Our target was a protein of the pyridoxamine 5'-phosphate oxidase family. The site was a largely helical patch with a neighboring loop and strand, and facing it was a helical minibinder of 76 residues.

The target sequence: MLGKLSNEEIDQVLANNVTGRIGCVENGKVYIVPISYAFNNTYIVAHSQEGMKIEMMRKHPQICFQVDEINSLTNWRSVVVWGDFEEVTDPRERYYAMKFLVSRLSQLRVSETAGVTQMHQEMSMQSPATDIVRPVVYRIRIQEKTGRFEKD

The starting binder: DEEKKKEEKLLEFLFEKLLEVANRDKDAFFRIAQEAKDFSGGDKRIFRFILRELNEFMPEDEKVSEEEVEELVKNQ

Here is the predicted structure of the unmutated complex.
Amino acid sequence: MLGKLSNEEIDQVLANNVTGRIGCVENGKVYIVPISYAFNNTYIVAHSQEGMKIEMMRKHPQICFQVDEINSLTNWRSVVVWGDFEEVTDPRERYYAMKFLVSRLSQLRVSETAGVTQMHQEMSMQSPATDIVRPVVYRIRIQEKTGRFEKD
Amino acid sequence: DEEKKKEEKLLEFLFEKLLEVANRDKDAFFRIAQEAKDFSGGDKRIFRFILRELNEFMPEDEKVSEEEVEELVKNQ
């Protein structure tokens, strides 16, 4: 059976996962990469090193985000989010956003080497020569959510 | 103002150390506690606050007890 997820089911998929894909655009060029995230029923919260993704989203904040749960070819749920990139710059907001993200990654028992180590490596790749490179903390302000499923 | 600036420095310190301590063992916690001691500059209230914040992210079986926290603060 193929169908549409309810709003509650959409939120469950977002809340139950910590890895998704973000799509951003510049001059017709689409860039899609995996991200670690946490959903707090209002925002999708994430962090990143500076780079092409962040530069693109600063210029064109309208983005697409996708997460799924795939058990088999005939048993899956997929969520697509359309929204706006918002950089979190206030130190208090940055800390609590990161605290929430780390807490969710720990609760879902994502591999320490896959989740927390990746964030740690992103933090520790700072330039030691001139400046400390701080990771970008950001959120997605959700404009629209859709979900689909297939189940036997 | 100066109090807002001090809070911002504290939150940035916590931000950095949170990732270093998350899902680590007690040995990592105690090493990071030395940095927290230096950061706190003799202020036991700030040191205690930092230790408690970071301990929340220790694995359940690696969490430091409240007695251990107070012993670290007392020996500052």
């Amino acid at each position: 059976m193929l169908g549409k997820l309810s709003n509650e089911e959409i939120d469950q998929v977002l809340a139950n996962n910590v890895t998704g894909r973000i799509g951003c655009v510049e001059n017709g060029k689409v860039y899609i990469v995996p991200i670690s995230y946490a959903f707090n029923n209002t925002y999708i919260v994430a962090h990143s090193q500076e780079g092409m993704k962040i530069e693109m989203m600063r210029k064109h904040p309208q983005i697409c985000f996708q997460v799924d749960e795939i058990n088999s070819l005939t048993n899956w749920r997929s969520v697509v989010v359309w929204g706006d990139f918002e950089e979190v710059t206030d130190p208090r907001e940055r800390y609590y956003a990161m605290k929430f993200l780390v807490s969710r990654l720990s609760q879902l028992r994502v591999s320490e080497t896959a989740g927390v180590t990746q964030m740690h490596q992103e933090m520790s790749m700072q330039s030691p020569a001139t400046d400390i490179v701080r990771p970008v903390v950001y959120r997605i302000r959700i404009q629209e959510k859709t979900g689909r499923f297939e189940k036997d | 103002d100066e109090e807002k600036k001090k809070e911002e420095k504290l939150l940035e310190f916590l931000f950095e150390k949170l990732l270093e301590v998350a899902n680590r063992d007690k040995d990592a916690f105690f090493r990071i506690a030395q940095e927290a001691k230096d950061f706190s500059g003799g202020d036991k209230r700030i040191f205690r606050f930092i230790l408690r914040e970071l301990n929340e992210f220790m694995p359940e079986d690696e969490k430091v007890s409240e007695e251990e926290v107070e012993e670290l603060v007392k020996n500052q």

Every structure and every effect on binding here came from computation, with nothing measured at the bench.

In the starting model, binder helices 1 and 3 lay against the target's helical stretch from Pro91 to Ser103, and helix 1 also reached target Arg134, Pro135 and Val137. Each variant was built on the best design so far, the current lead, and compared with it.

## E20I

We began on binder helix 1 with E20I, where Glu20 only grazed target His120. In comparison to the current lead, this variant showed essentially no change in predicted affinity, and it was not kept. Ile20 made no lasting contact, so the added hydrophobic surface probably had nothing to bury against.

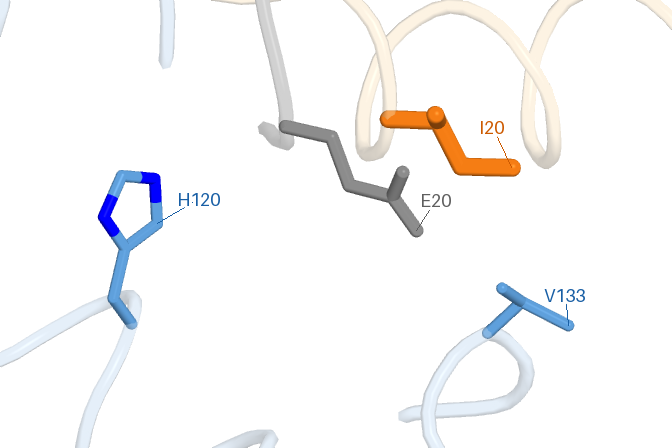
E20I near target His120 and Val133, with the old side chain gray, the new one orange and target residues blue. Dashes in these pictures mark polar contacts in a single prediction; some don't hold up in repeat predictions, and the text doesn't count them.

## E12W+F57Y

Next came E12W+F57Y. Glu12, on binder helix 1, formed salt bridges with target Arg94 and Arg134, while Phe57, on helix 3, rested against target Lys99, Val102 and Ser103. The pair was predicted to hinder binding severely and was dropped. No reliable bound structure emerged, so this variant alone could not tell us which mutation was responsible.

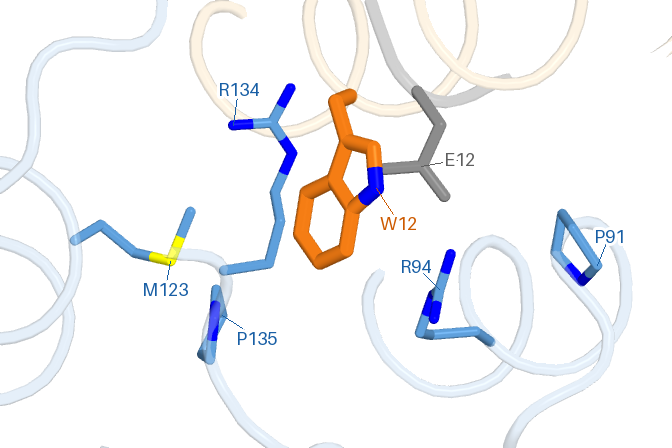
E12W with target Pro91, Arg94, Met123, Arg134 and Pro135.

## N23A

N23A trimmed a binder loop residue that brushed target Ser106 and Val116. In silico, affinity declined relative to the current lead, so Asn23 stayed. Ala23 had no consistent partner on the target, but such faint original contacts hardly explained the decline.

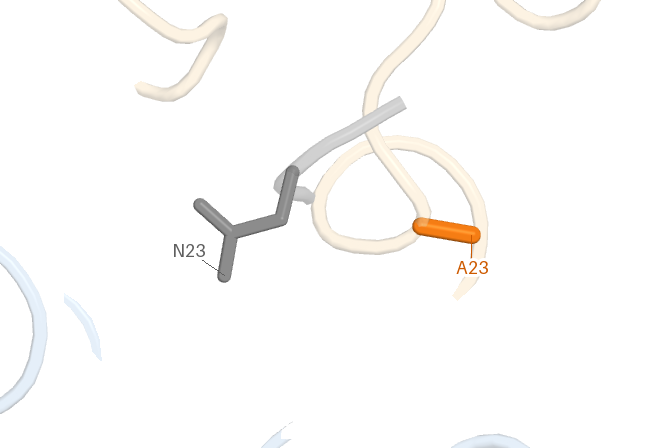
N23A, with the old binder overlaid on the new pose and no target residue close enough to draw.

## D1G

D1G changed the binder's first residue, which had no regular contact with the target. Predicted binding was on par with that of the current lead, and the mutation was left behind. Gly1 was equally unengaged, as we might expect away from the interface.

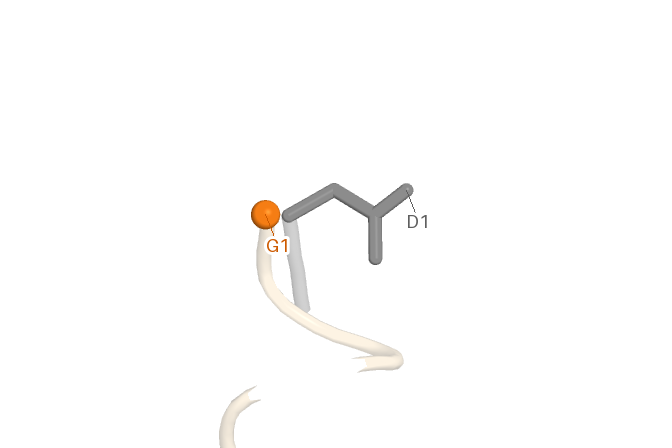
D1G, with the old binder overlaid on the new pose and no target residue within drawing range.

## L14Y+L19W

L14Y+L19W put aromatic rings at two positions on binder helix 1. Leu14 had touched target Tyr95, and Leu19 target Met98, Met119 and Met123. Modelled binding deteriorated sharply, and the pair was discarded. The binder could no longer be placed with confidence. Crowding was a plausible cause, at either position or both.

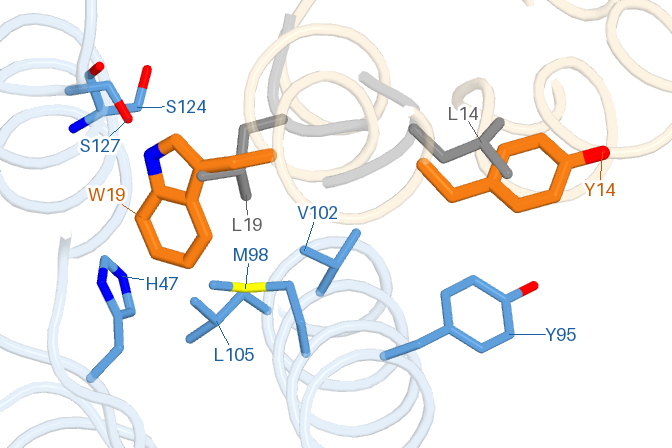
L14Y+L19W amid target residues including Tyr95, Met98, Val102 and Leu105.

## F57K

F57K replaced the binder ring lying against target Lys99, Val102 and Ser103. It was worth a look because it greatly impaired predicted binding, leaving the lead unchanged. There was no trustworthy complex to inspect, but the mutation presumably gave up hydrophobic packing while putting a positive charge beside target Lys99.

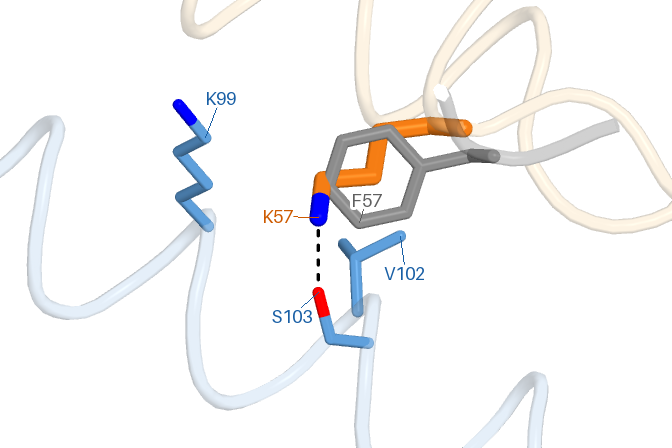
F57K with target Lys99, Val102 and Ser103.

## E53L

One turn away on binder helix 3, E53L replaced a glutamate that hydrogen-bonded to target Tyr95 and paired with target Lys99. Compared with the current lead, the variant showed a large loss of computed affinity and was rejected. Its placement on the target was uncertain. Leucine can make neither polar interaction, which likely accounted for the cost.

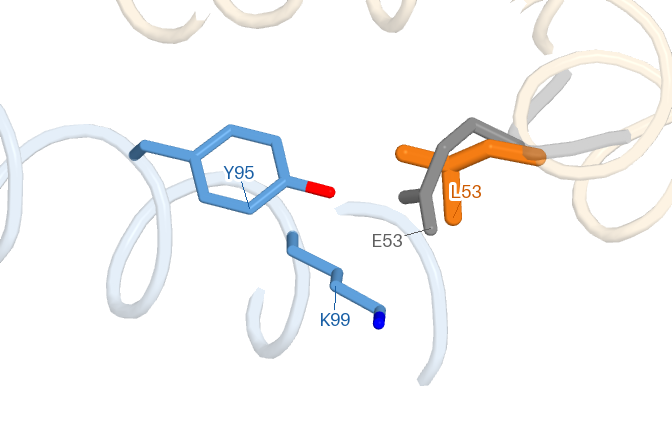
E53L with target Tyr95 and Lys99.

## E56G

Target Lys99 had a second salt-bridge partner on that helix, binder Glu56, and E56G removed its side chain. The mutation was predicted to be binding-neutral and was not adopted. The bridge vanished, as did binder Phe57's contact with target Ser103, while binder Arg24 gained a hydrogen bond to target His120. Perhaps that compensated, or perhaps this bridge contributed little.

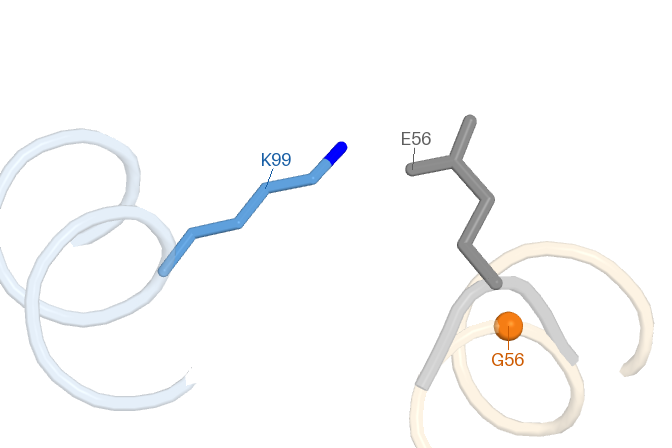
E56G with target Lys99.

## L18F+A22I

L18F+A22I enlarged two binder residues. Leu18, on helix 1, sat against target Met98, Lys99 and Val102, and Ala22, in the following loop, skimmed target Val102 and Val116. In silico, affinity fell below that of the current lead, which we retained. The binder shifted, with Ile22 meeting target Val102 and Phe18 holding no stable contact. The ring may have fitted poorly, though neither mutation was tested alone.

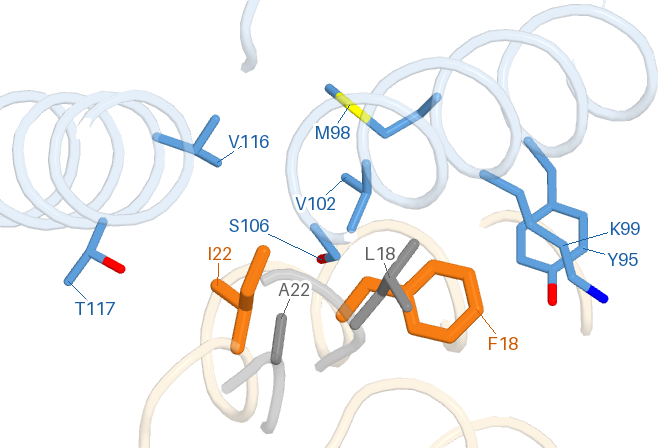
L18F+A22I with target residues including Met98, Lys99, Val102 and Val116.

## L14F

L14F returned to the binder leucine touching target Tyr95. Predicted binding was far worse than that of the current lead, so Leu14 remained. As with the earlier variant containing Tyr14, no convincing pose emerged, suggesting that this position lacked room for an aromatic ring.

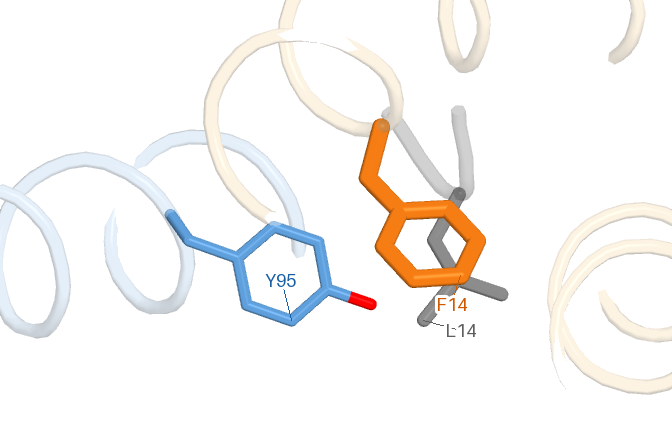
L14F with target Tyr95.

## E8S

E8S shortened a residue on binder helix 1 that leaned on target Pro91. Modelled binding remained comparable, and the lead stood. Ser8 still reached that proline, and binder Leu19 picked up target Pro135. Apparently the proline contact needed neither glutamate's length nor its charge.

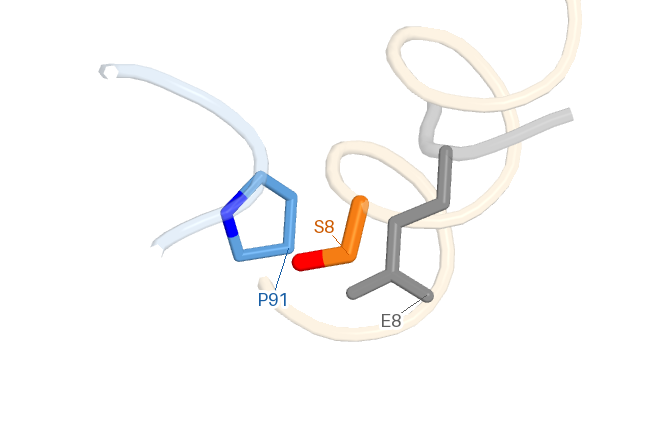
E8S with target Pro91.

## E16D

E16D took one methylene from Glu16, a residue on binder helix 1 with no persistent target contact. It deserved a look because it improved predicted binding, and the variant became the current lead. Asp16 formed a salt bridge with target Arg134, while binder Glu12 lost its bridges to target Arg94 and Arg134. The shorter, less flexible side chain may have presented its charge more favorably.

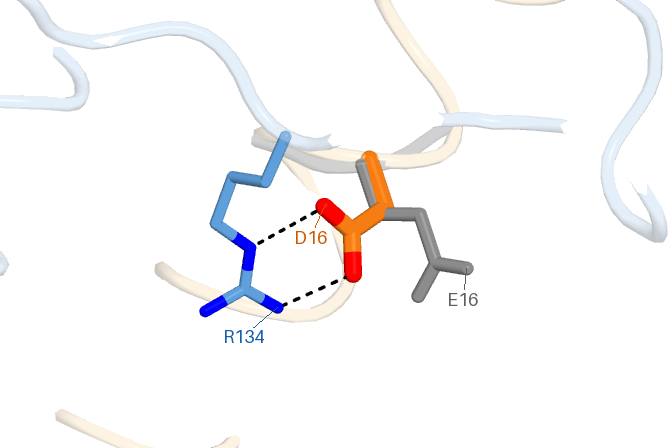
E16D with target Arg134, the old binder overlaid on the new pose.

## L11Y

With Asp16 in place, L11Y changed a leucine on binder helix 1 that contacted target Arg92 and Tyr95. Against the current lead, the variant showed a gain in predicted affinity and was carried forward. Tyr11 spread across target Pro91, Arg92, Tyr95 and Tyr96, and hydrogen-bonded to Tyr96. Packing also appeared between binder Leu19 and target Met123, and between binder Glu53 and target Tyr95. Tyrosine probably suited this patch by offering both a broad face and a polar tip.

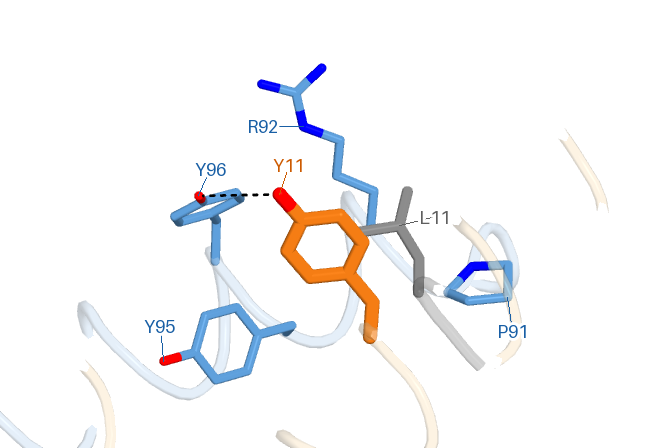
L11Y with target Pro91, Arg92, Tyr95 and Tyr96.

## L18I+L19S

L18I+L19S altered two neighbors on binder helix 1. By now, Leu18 lay against target Tyr95 and Met98, and Leu19 against target Met98, Met123 and Pro135. The pair was predicted to help binding, and both mutations joined the lead.

Ile18 kept the same partners, whereas Ser19 just grazed target Met125. Binder Phe57 gained contact with target Tyr95, and binder Phe15 lost contact with target Arg134. The interface may have settled better around Tyr95, but neither mutation could take the credit alone.

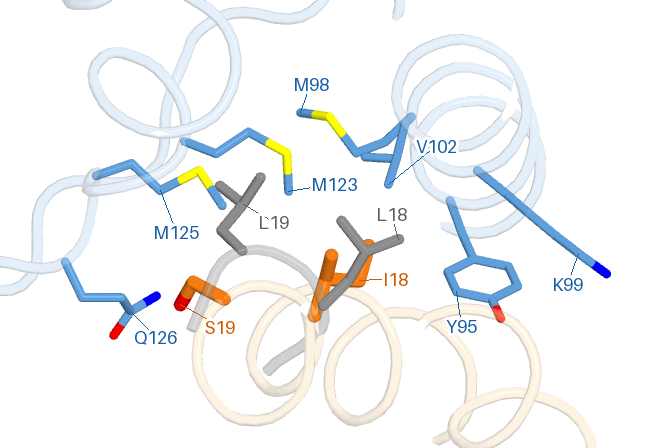
L18I+L19S with target residues including Tyr95, Met98, Met123 and Met125.

## F57Y

F57Y, now on its own, added a hydroxyl to the binder ring nestled against target Tyr95, Lys99 and Val102. In silico, affinity declined steeply relative to the current lead, and the variant was set aside.

Yet Tyr57 kept those partners and added a hydrogen bond to target Tyr95, while binder Phe15 and Ser19 gained packing with target Arg134 and Met123, respectively. Binder Tyr11 did lose its hydrogen bond to target Tyr96, but the contacts did not readily explain so large a drop.

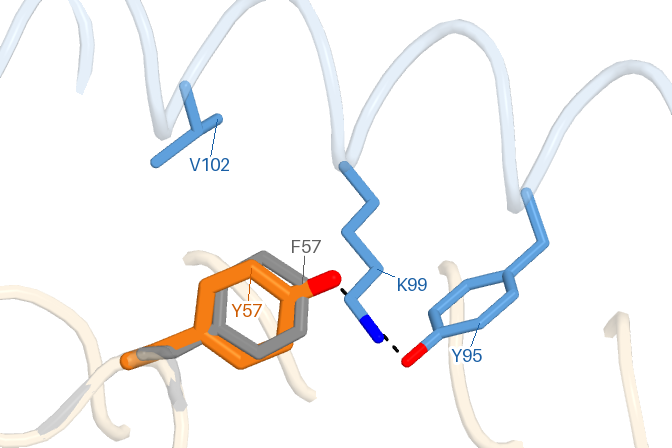
F57Y with target Tyr95, Lys99 and Val102.

## F57D

F57D put a short acid in place of the same binder ring, beside target Tyr95, Lys99 and Val102. Computed binding was worse than that of the current lead, so Phe57 stayed.

Asp57 touched only target Lys99, forming a salt bridge, and binder Ile18 and Glu53 made new contacts with that lysine. A like-charge approach between binder Glu8 and target Asp90 disappeared, but so did binder Tyr11's hydrogen bond to target Tyr96. The gains seemingly could not replace that bond and the ring's packing.

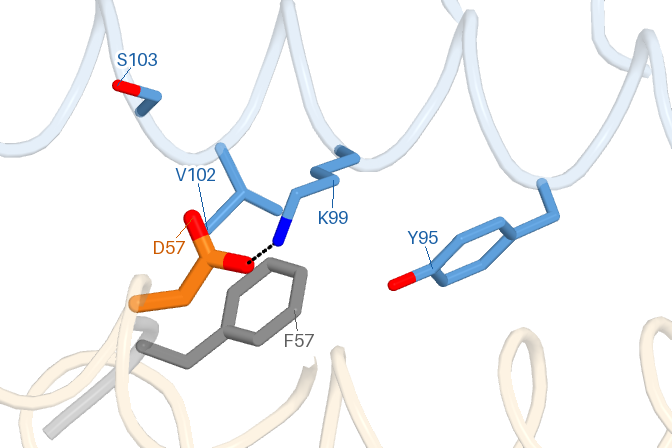
F57D with target Tyr95, Lys99, Val102 and Ser103.

## What the predictions favored

The best design overall carried L11Y+E16D+L18I+L19S. It was predicted to bind far better than the starting binder, with a confidently modelled interface.

Its sequence: DEEKKKEEKLYEFLFDKISEVANRDKDAFFRIAQEAKDFSGGDKRIFRFILRELNEFMPEDEKVSEEEVEELVKNQ

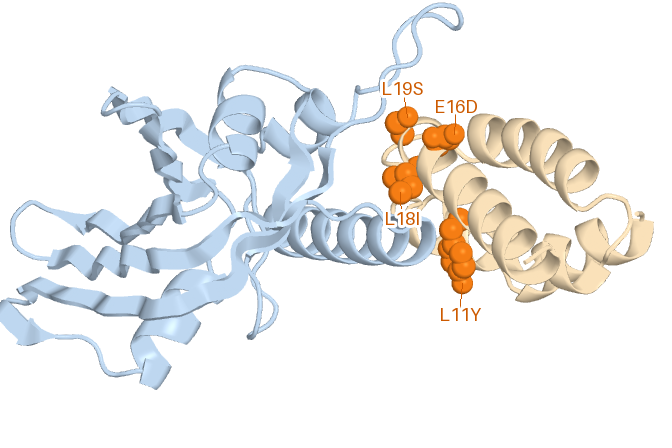
The whole final complex, with the target pale blue, the binder pale orange and the side chains that differ from the start as orange spheres.

So what did this target want? On binder helix 1, the predictions favored tyrosine at 11, reaching target Tyr96, and a short acid at 16, facing target Arg134. They favored aliphatic side chains at 14 and 18 against the target's Tyr95 and Met98 patch, with Ile18 accompanied by a small serine at 19. Binder Phe15 covered target Arg94, Met98, Pro135 and Val137, and binder Glu7 paired with target Arg92, though neither binder position was varied. In the binder's loop, Asn23 fared better than alanine and ended up hydrogen-bonded to target Arg109.

On binder helix 3, the predictions favored glutamate at 53, engaging target Tyr95 and Lys99, and a plain phenyl ring at 57 against those residues and target Val102. The mutations tried at binder positions 1, 8, 20 and 56 mattered little. The choices to avoid, by these predictions, were aromatic bulk at 14 and possibly 18, a hydrophobic replacement for Glu53, and a charge or hydroxyl at 57.